# Fitting a minibinder to the helices of Spy

A tryptophan sits near the start of a helix in our target, the Spy protein from Oscillatoriaceae. It marks one edge of a site where hydrophobic side chains lie among many arginines and lysines.

Here is the target: MLFSRSSVITFLTLSISAVAIASPRPWLSQTTSPNPNERSNRTNQDVPKWIQKVNLTPAQTQRMQTISSKYRNDISASAKALRQAQFELGQMLGSDASLDSLRQKHRQVEVLKQKVGQLRFESLLEMREVLSPEQRRQVAQNIQNRIKMRKERDSRLLQMQPPQKTQLPD

And here is the starting minibinder, 68 residues with three helices: DDDDPGAAPLNEFLDALIASGSDDPWEVLDAVVRRNQPNPEQMLAILWAAATFDANRELIEEVRRLRQ

Co-folded model of the target and the binder:
């Protein structure tokens, strides 16, 4: 056991279920279709104003719902597994866990992060394919602008002072 | 950008990500999704923003390092 320093952070390598990397089919996309209830007639109040300007057709909207349902369970399961693995690693850091088991657990965390990221990006790509080229440009521009406006708002707020409250040290 | 209720999950995501200083987008996204249960259009916006933020993170880090 080679702990020459208490660089606790350098210890975060190890996963117990690194083997899950080698074996899994990448979270089988089950086509467990959610029932039609999820397509309820919601009002446009839940749809962001800028996305309403993109003018999705009813067919595009239904396709988005189908894609969302297709990926939802696999993403949710993988994200839950990731949260669990991260929690377990945190517990193991304060325990008697061996260096090898810590490394294996961290490896499991890394694999799960990669899996979740892949599923989410694939979901985005499928949704993007539903959009026309013009719709894609509109969405991209609106997202970039919104990120920019949010950053500028935060910069102004930091310069003006937070909501008038005595700063409470925690 | 006022009180657009349809944009609330995206706004929460962006605010959390910007305030946290580039935390892991997966953690922020997962929490927002659990809390808001976004519909497909809201999810598209959040995913697109996460991907955009990731793509720009290396650039933002370089600008911050230059302190310009």
């Amino acid at each position: 056991m080679l702990f020459s320093r208490s660089s606790v952070i350098t210890f975060l390598t190890l996963s117990i279920s690194a083997v899950a990397i080698a074996s899994p089919r990448p979270w089988l996309s089950q086509t467990t279709s959610p029932n039609p209830n999820e397509r309820s007639n919601r009002t446009n109040q839940d749809v962001p104003k800028w996305i309403q300007k993109v003018n999705l057709t009813p067919a595009q909207t239904q396709r988005m719902q189908t894609i969302s349902s297709k990926y939802r369970n696999d993403i949710s399961a993988s994200a839950k597994a990731l949260r669990q693995a991260q929690f377990e690693l945190g517990q193991m850091l304060g325990s008697d866990a061996s260096l090898d088991s810590l490394r294996q657990k961290h490896r499991q965390v890394e694999v799960l992060k990669q899996k979740v990221g892949q599923l989410r990006f694939e979901s985005l790509l499928e949704m993007r394919e539903v959009l026309s080229p013009e719709q894609r440009r509109q969405v991209a521009q609106n997202i970039q602008n919104r990120i920019k406006m949010r950053k500028e708002r935060d910069s102004r707020l930091l310069q003006m002072q937070p909501p008038q409250k005595t700063q409470l040290p925690d | 950008d006022d009180d657009d209720p349809g944009a609330a999950p995206l706004n929460e995501f962006l605010d959390a990500l910007i305030a946290s200083g580039s935390d892991d987008p997966w953690e922020v996204l997962d929490a927002v999704v659990r809390r808001n249960q976004p519909n497909p259009e809201q999810m598209l916006a959040i995913l697109w923003a996460a991907a955009t933020f990731d793509a720009n993170r290396e650039l933002i880090e370089e600008v911050r390092r230059l302190r310009q």

Every structure here is a model, and every verdict on binding is a prediction drawn from the modeled interface, with nothing measured. Each step changes the best binder so far, which we call the parent sequence.

## The central arginines and the N-terminal loop

We begin with E to R at position 27, R to Q at 34 and L to I at 47, which together underperform in silico. Position 34 sheds a positive charge near the target's R83, and position 47 still rests on target L124. These contacts don't explain the loss.

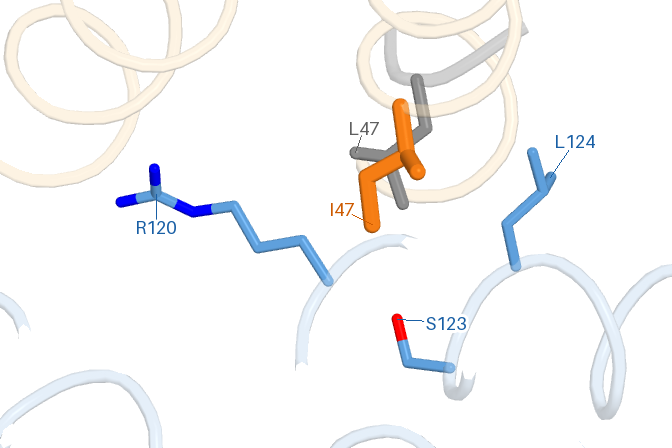
L to I at 47, with the old side chain gray, the new one orange, and target R120, S123 and L124 blue. Each close-up shows one of several predicted models, with close polar atoms joined by dashes; the text follows the consensus of the predictions, so the two can differ.

Next come D to E at 30, M to E at 43 and V to A at 63. This version outperforms the parent sequence in silico and replaces it. The binder's E30 gives up a salt bridge to target R83, keeps one to R120 and reaches V116. Position 43, previously unengaged, now pairs with target R120, hydrogen-bonds to S68 and touches M127. Extra negative charge plausibly suits that arginine, though no change is isolated.

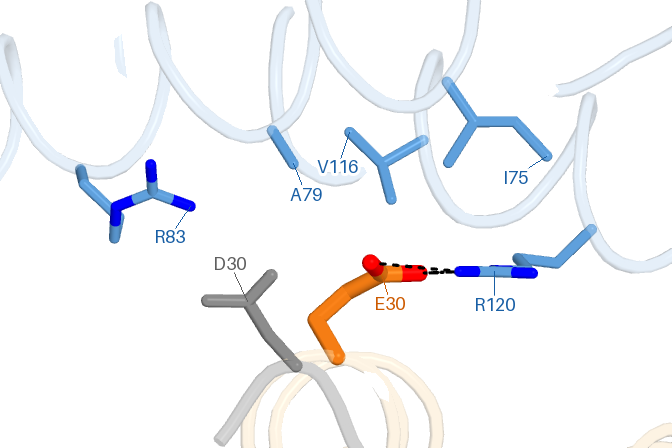
D to E at 30, beside target R83, V116 and R120.

With D to Q at 4, L to F at 10 and L to V at 44, the design underperforms in silico. The phenylalanine extends from target W50 to I143 and R146, and the valine keeps its neighbors. But the pose moves, and position 4 loses its hold on target P48 and K49, a possible cause.

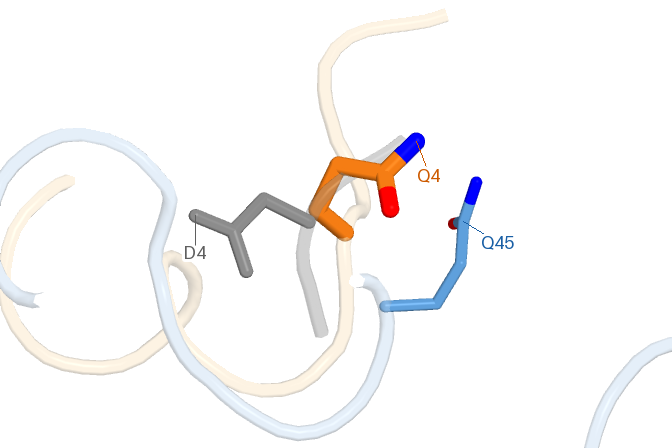
D to Q at 4 near target Q45, with the old binder overlaid on the new pose.

G to D at 6, E to D at 30 and R to E at 34 also underperform. Position 34 turns repulsion from target R83 into a salt bridge. However, position 6 loses its backbone hydrogen bond to target Q45, and the shorter D30 leaves target V116. One attractive charge pair is evidently not enough.

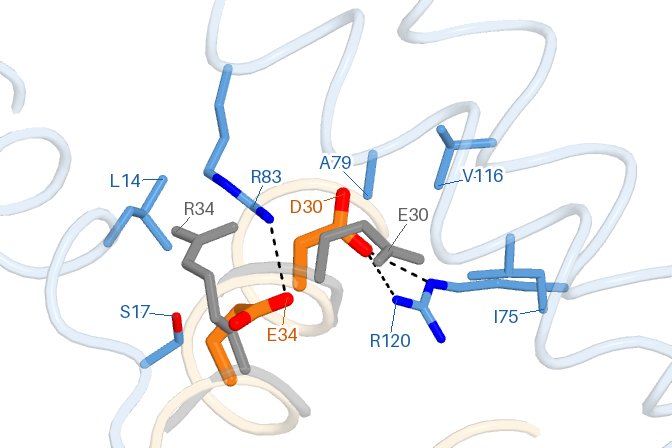
E to D at 30 and R to E at 34, with target R83, V116 and R120.

Now take D to W at 4, Q to K at 42 and E to W at 43. The result underperforms in silico. Hydrogen bonds to the target's K49, D46 and S68 disappear, along with position 43's bridge to R120. W4 of the binder finds target V54, probably poor compensation for those polar links.

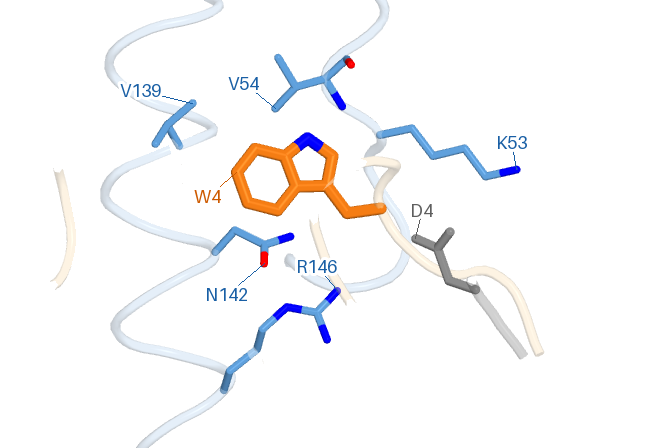
D to W at 4 near target V54 and R146, with the old binder overlaid on the new pose.

## Along the third helix

W to E at 26, P to A at 40 and L to Q at 47 outperform in silico, and all are carried forward. Position 26 surrenders its packing on target G117, R120 and F121, while A40 of the binder keeps target M64. The new glutamine hydrogen-bonds to target R120. As the pose adjusts, binder N56 engages target Q144 and I147, so the benefit may partly arise far from the changes.

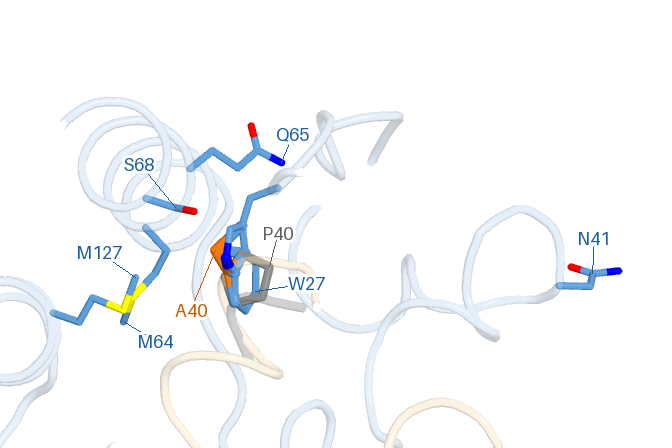
P to A at 40, facing target M64, Q65 and S68.

The following step makes A to D at 19, N to Q at 56 and R to Y at 67, and it underperforms. The aspartate lands near the target's D154, a like charge, while the tyrosine forfeits a salt bridge to that same residue. The longer amide at 56 loses the hydrogen bond to target Q144. Any of these could hurt.

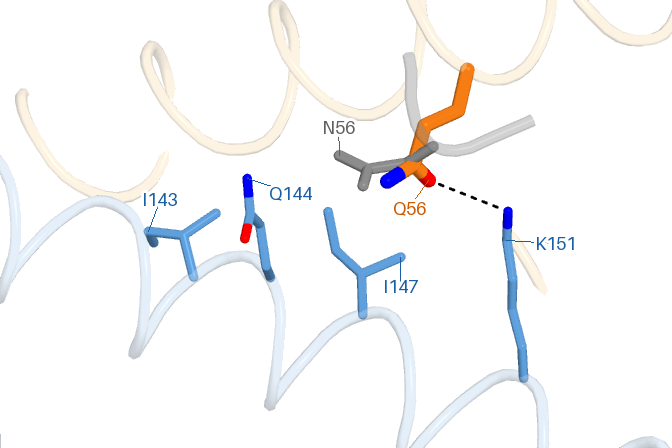
N to Q at 56, near target Q144, I147 and K151.

E to M at 41, N to S at 56 and R to K at 67 likewise underperform in silico. Methionine spreads from target I51 onto V47, L56 and M64, a natural hydrophobic match. Yet positions 56 and 67 both disengage, which may outweigh that packing.

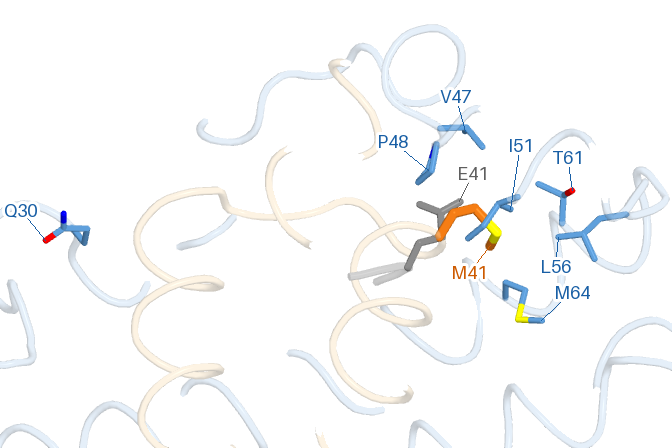
E to M at 41, among target V47, I51, L56 and M64.

For D to N at 15, N to R at 39 and E to L at 41, the design underperforms badly, and no reliable pose emerges. In the parent sequence, binder D15 bridges target R150 and R153, and binder N39 hydrogen-bonds to the backbone of target D46. Removing these is a plausible cause.

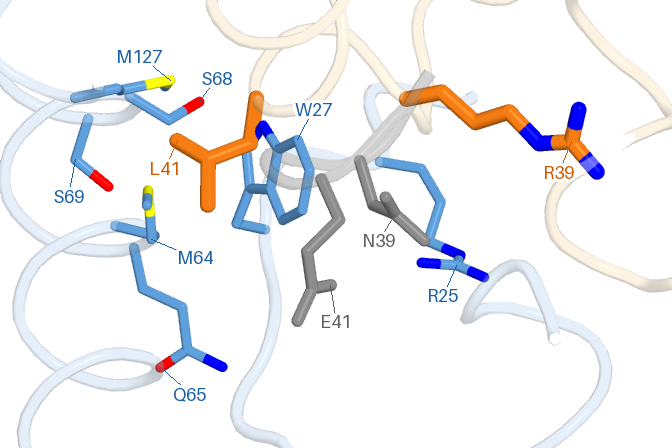
N to R at 39 and E to L at 41, overlaid on the earlier pose near target W27, M64 and Q65.

A to Q at 31, Q to N at 47 and L to I at 59 perform about level with the parent sequence, which stays. Position 31 remains unengaged, and the shorter amide trades its hydrogen bond to target R120 for contact with L124. Isoleucine adds target I147 and K151 to K148. Gains and losses may cancel.

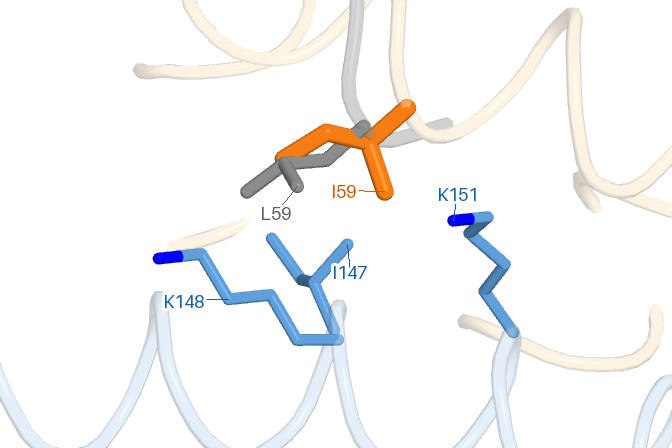
L to I at 59, against target I147, K148 and K151.

Then come A to E at 31, L to F at 44 and T to S at 52. They outperform in silico, giving a new parent sequence. Positions 31 and 52 have no stable contact before or after. At 44, leucine touched only target M127, whereas the ring also reaches M64, L124, R128, L131 and V139. Filling this largely hydrophobic pocket is the likeliest explanation, although it is not tested alone.

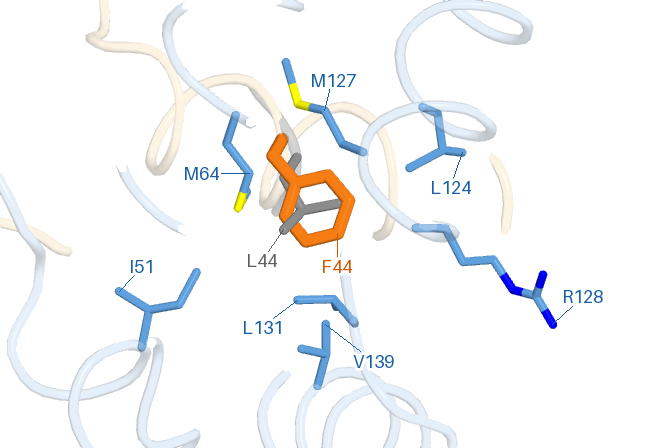
L to F at 44, surrounded by target M64, L124, M127, R128, L131 and V139.

## Around the target's tryptophan

D to E at 4, L to I at 14 and A to R at 51 make little difference in silico and are set aside. Glutamate preserves the links to target K49, W50 and R146, and isoleucine keeps R146, I147 and R150. The arginine gains a hydrogen bond to the backbone of target G117, but binder Q47 loses its own to target R120.

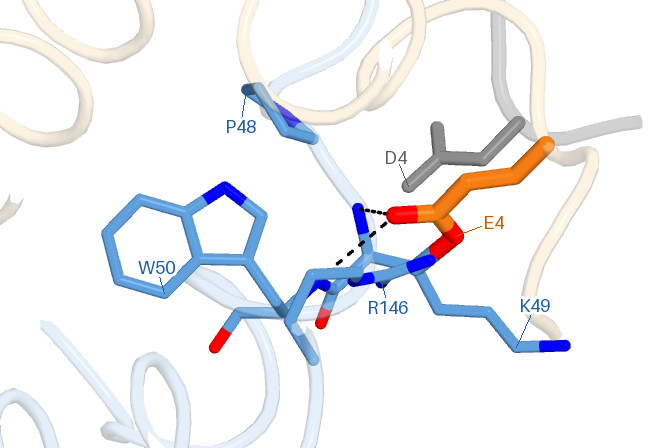
D to E at 4, beside target K49, W50 and R146.

We get another near tie from L to F at 10, E to Q at 26 and A to S at 45, so the parent sequence stands. Phenylalanine adds target I143, serine still fits against W50, and position 26 stays peripheral. Binder D4 loses its bridge to target R146, perhaps offsetting the added packing.

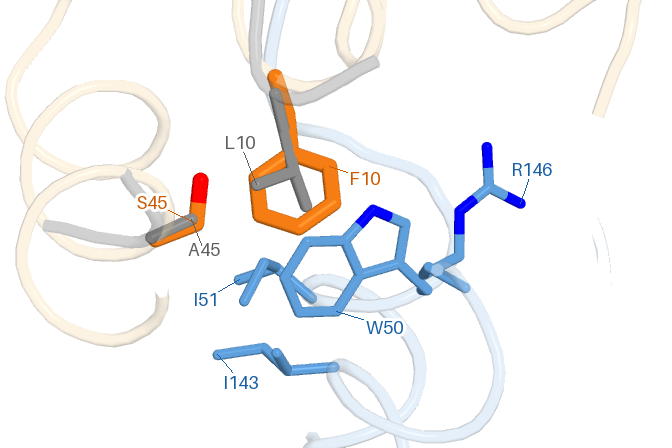
L to F at 10 and A to S at 45, around target W50, I143 and R146.

E to F at 41, E to M at 43 and A to V at 63 leave predicted binding about the same and are not kept. The ring settles onto target V47, L56, T61, M64 and Q65, where glutamate made only glancing contacts. Methionine still touches target R120 but cannot form the salt bridge, and position 63 stays on K151. Packing may be compensating for lost charge.

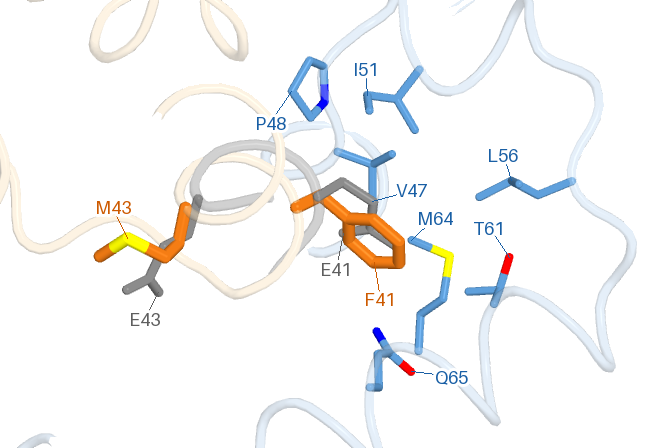
E to F at 41 and E to M at 43, with target V47, L56, T61, M64 and Q65.

## The target's C-terminal helix and its neighbors

With E to W at 12, D to M at 15 and S to V at 22, the binder underperforms severely in silico and has no trustworthy pose. Positions 12 and 22 had no stable target contacts. Suspicion therefore falls on 15, where methionine cannot pair with target R150 and R153.

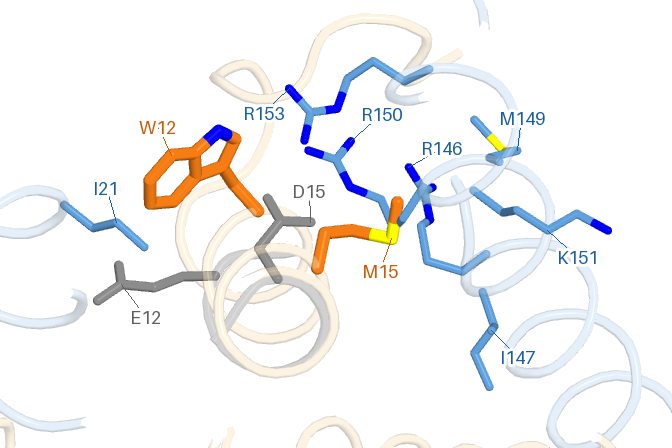
D to M at 15 and E to W at 12, overlaid on the earlier pose near target R150 and R153.

G to M at 6, A to V at 7 and D to Q at 15 underperform as well. The larger side chains at 6 and 7 press on target P48, W50 and R146, while binder L10 leaves W50. Glutamine offers target R150 a hydrogen bond in place of the salt bridges, again suggesting that charge matters at 15.

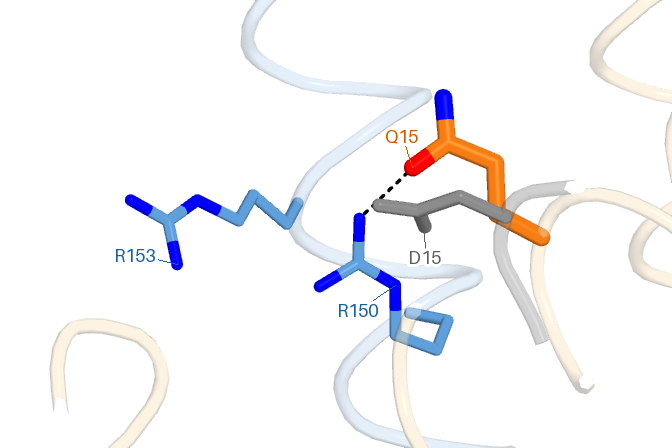
D to Q at 15, facing target R150 and R153.

R to L at 35, N to S at 56 and R to K at 67 underperform by a wide margin, with no dependable pose. Position 35 had no stable contact, while the other changes disturb partners of target Q144 and D154. That pair did less harm in different company, so the collapse is not fully explained.

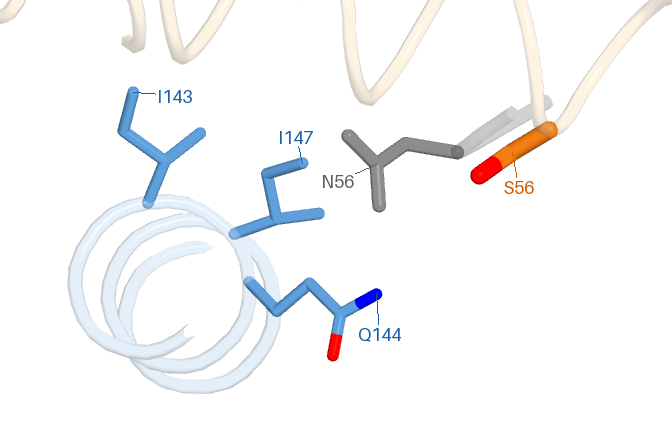
N to S at 56, overlaid on the earlier pose near target I143, Q144 and I147.

D to A at 1, A to L at 45 and I to M at 60 heavily underperform in silico. Position 1 stays unengaged, and position 60 loses target I147. Leucine still meets target W50, but the pose moves and binder D4 and L10 lose contacts with that tryptophan. Crowding is a reasonable guess.

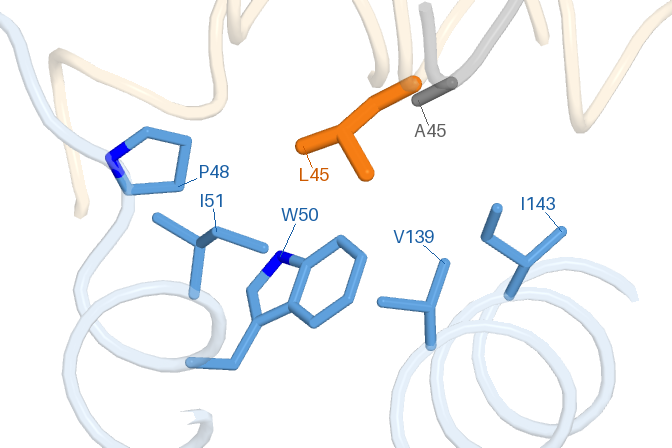
A to L at 45, beside target P48, W50 and I51.

## What the target wants

The best design carries E26, E30, E31, A40, E43, F44, Q47, S52 and A63. It far outperforms the start in silico, with a confidently predicted interface.

Its sequence is: DDDDPGAAPLNEFLDALIASGSDDPEEVLEEVVRRNQPNAEQEFAIQWAAASFDANRELIEEARRLRQ

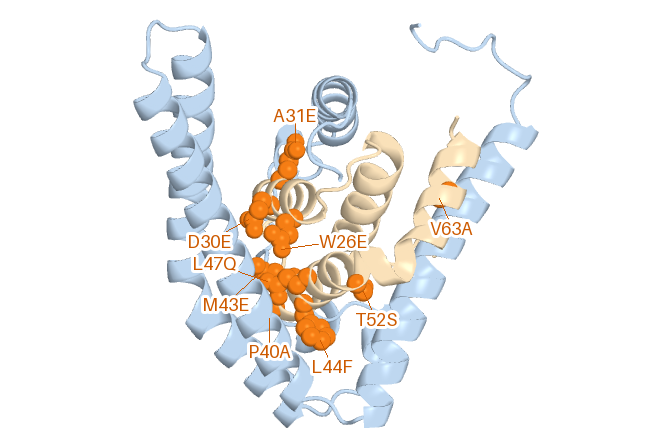
The final complex, with the target pale blue, the binder pale orange and the changed side chains as orange spheres.

The predictions favor an aromatic core, with binder F44 and W48 in the hydrophobic patch around target L124 and V139. Hydrophobic side chains at 10, 14 and 60 cover target W50 and I147, while position 45 seems best kept small.

Around that core, the models favor acids: at 4 for target K49 and R146, at 15 for R150 and R153, and at 30 and 43 for R120, though 43 appears negotiable. They also favor binder N56 and R67 opposite target Q144 and D154, a pair only ever changed together.

The things to avoid, on these predictions, are neutralizing positions 4 or 15, adding bulk at 45, and giving up established polar contacts merely to gain more packing at 41.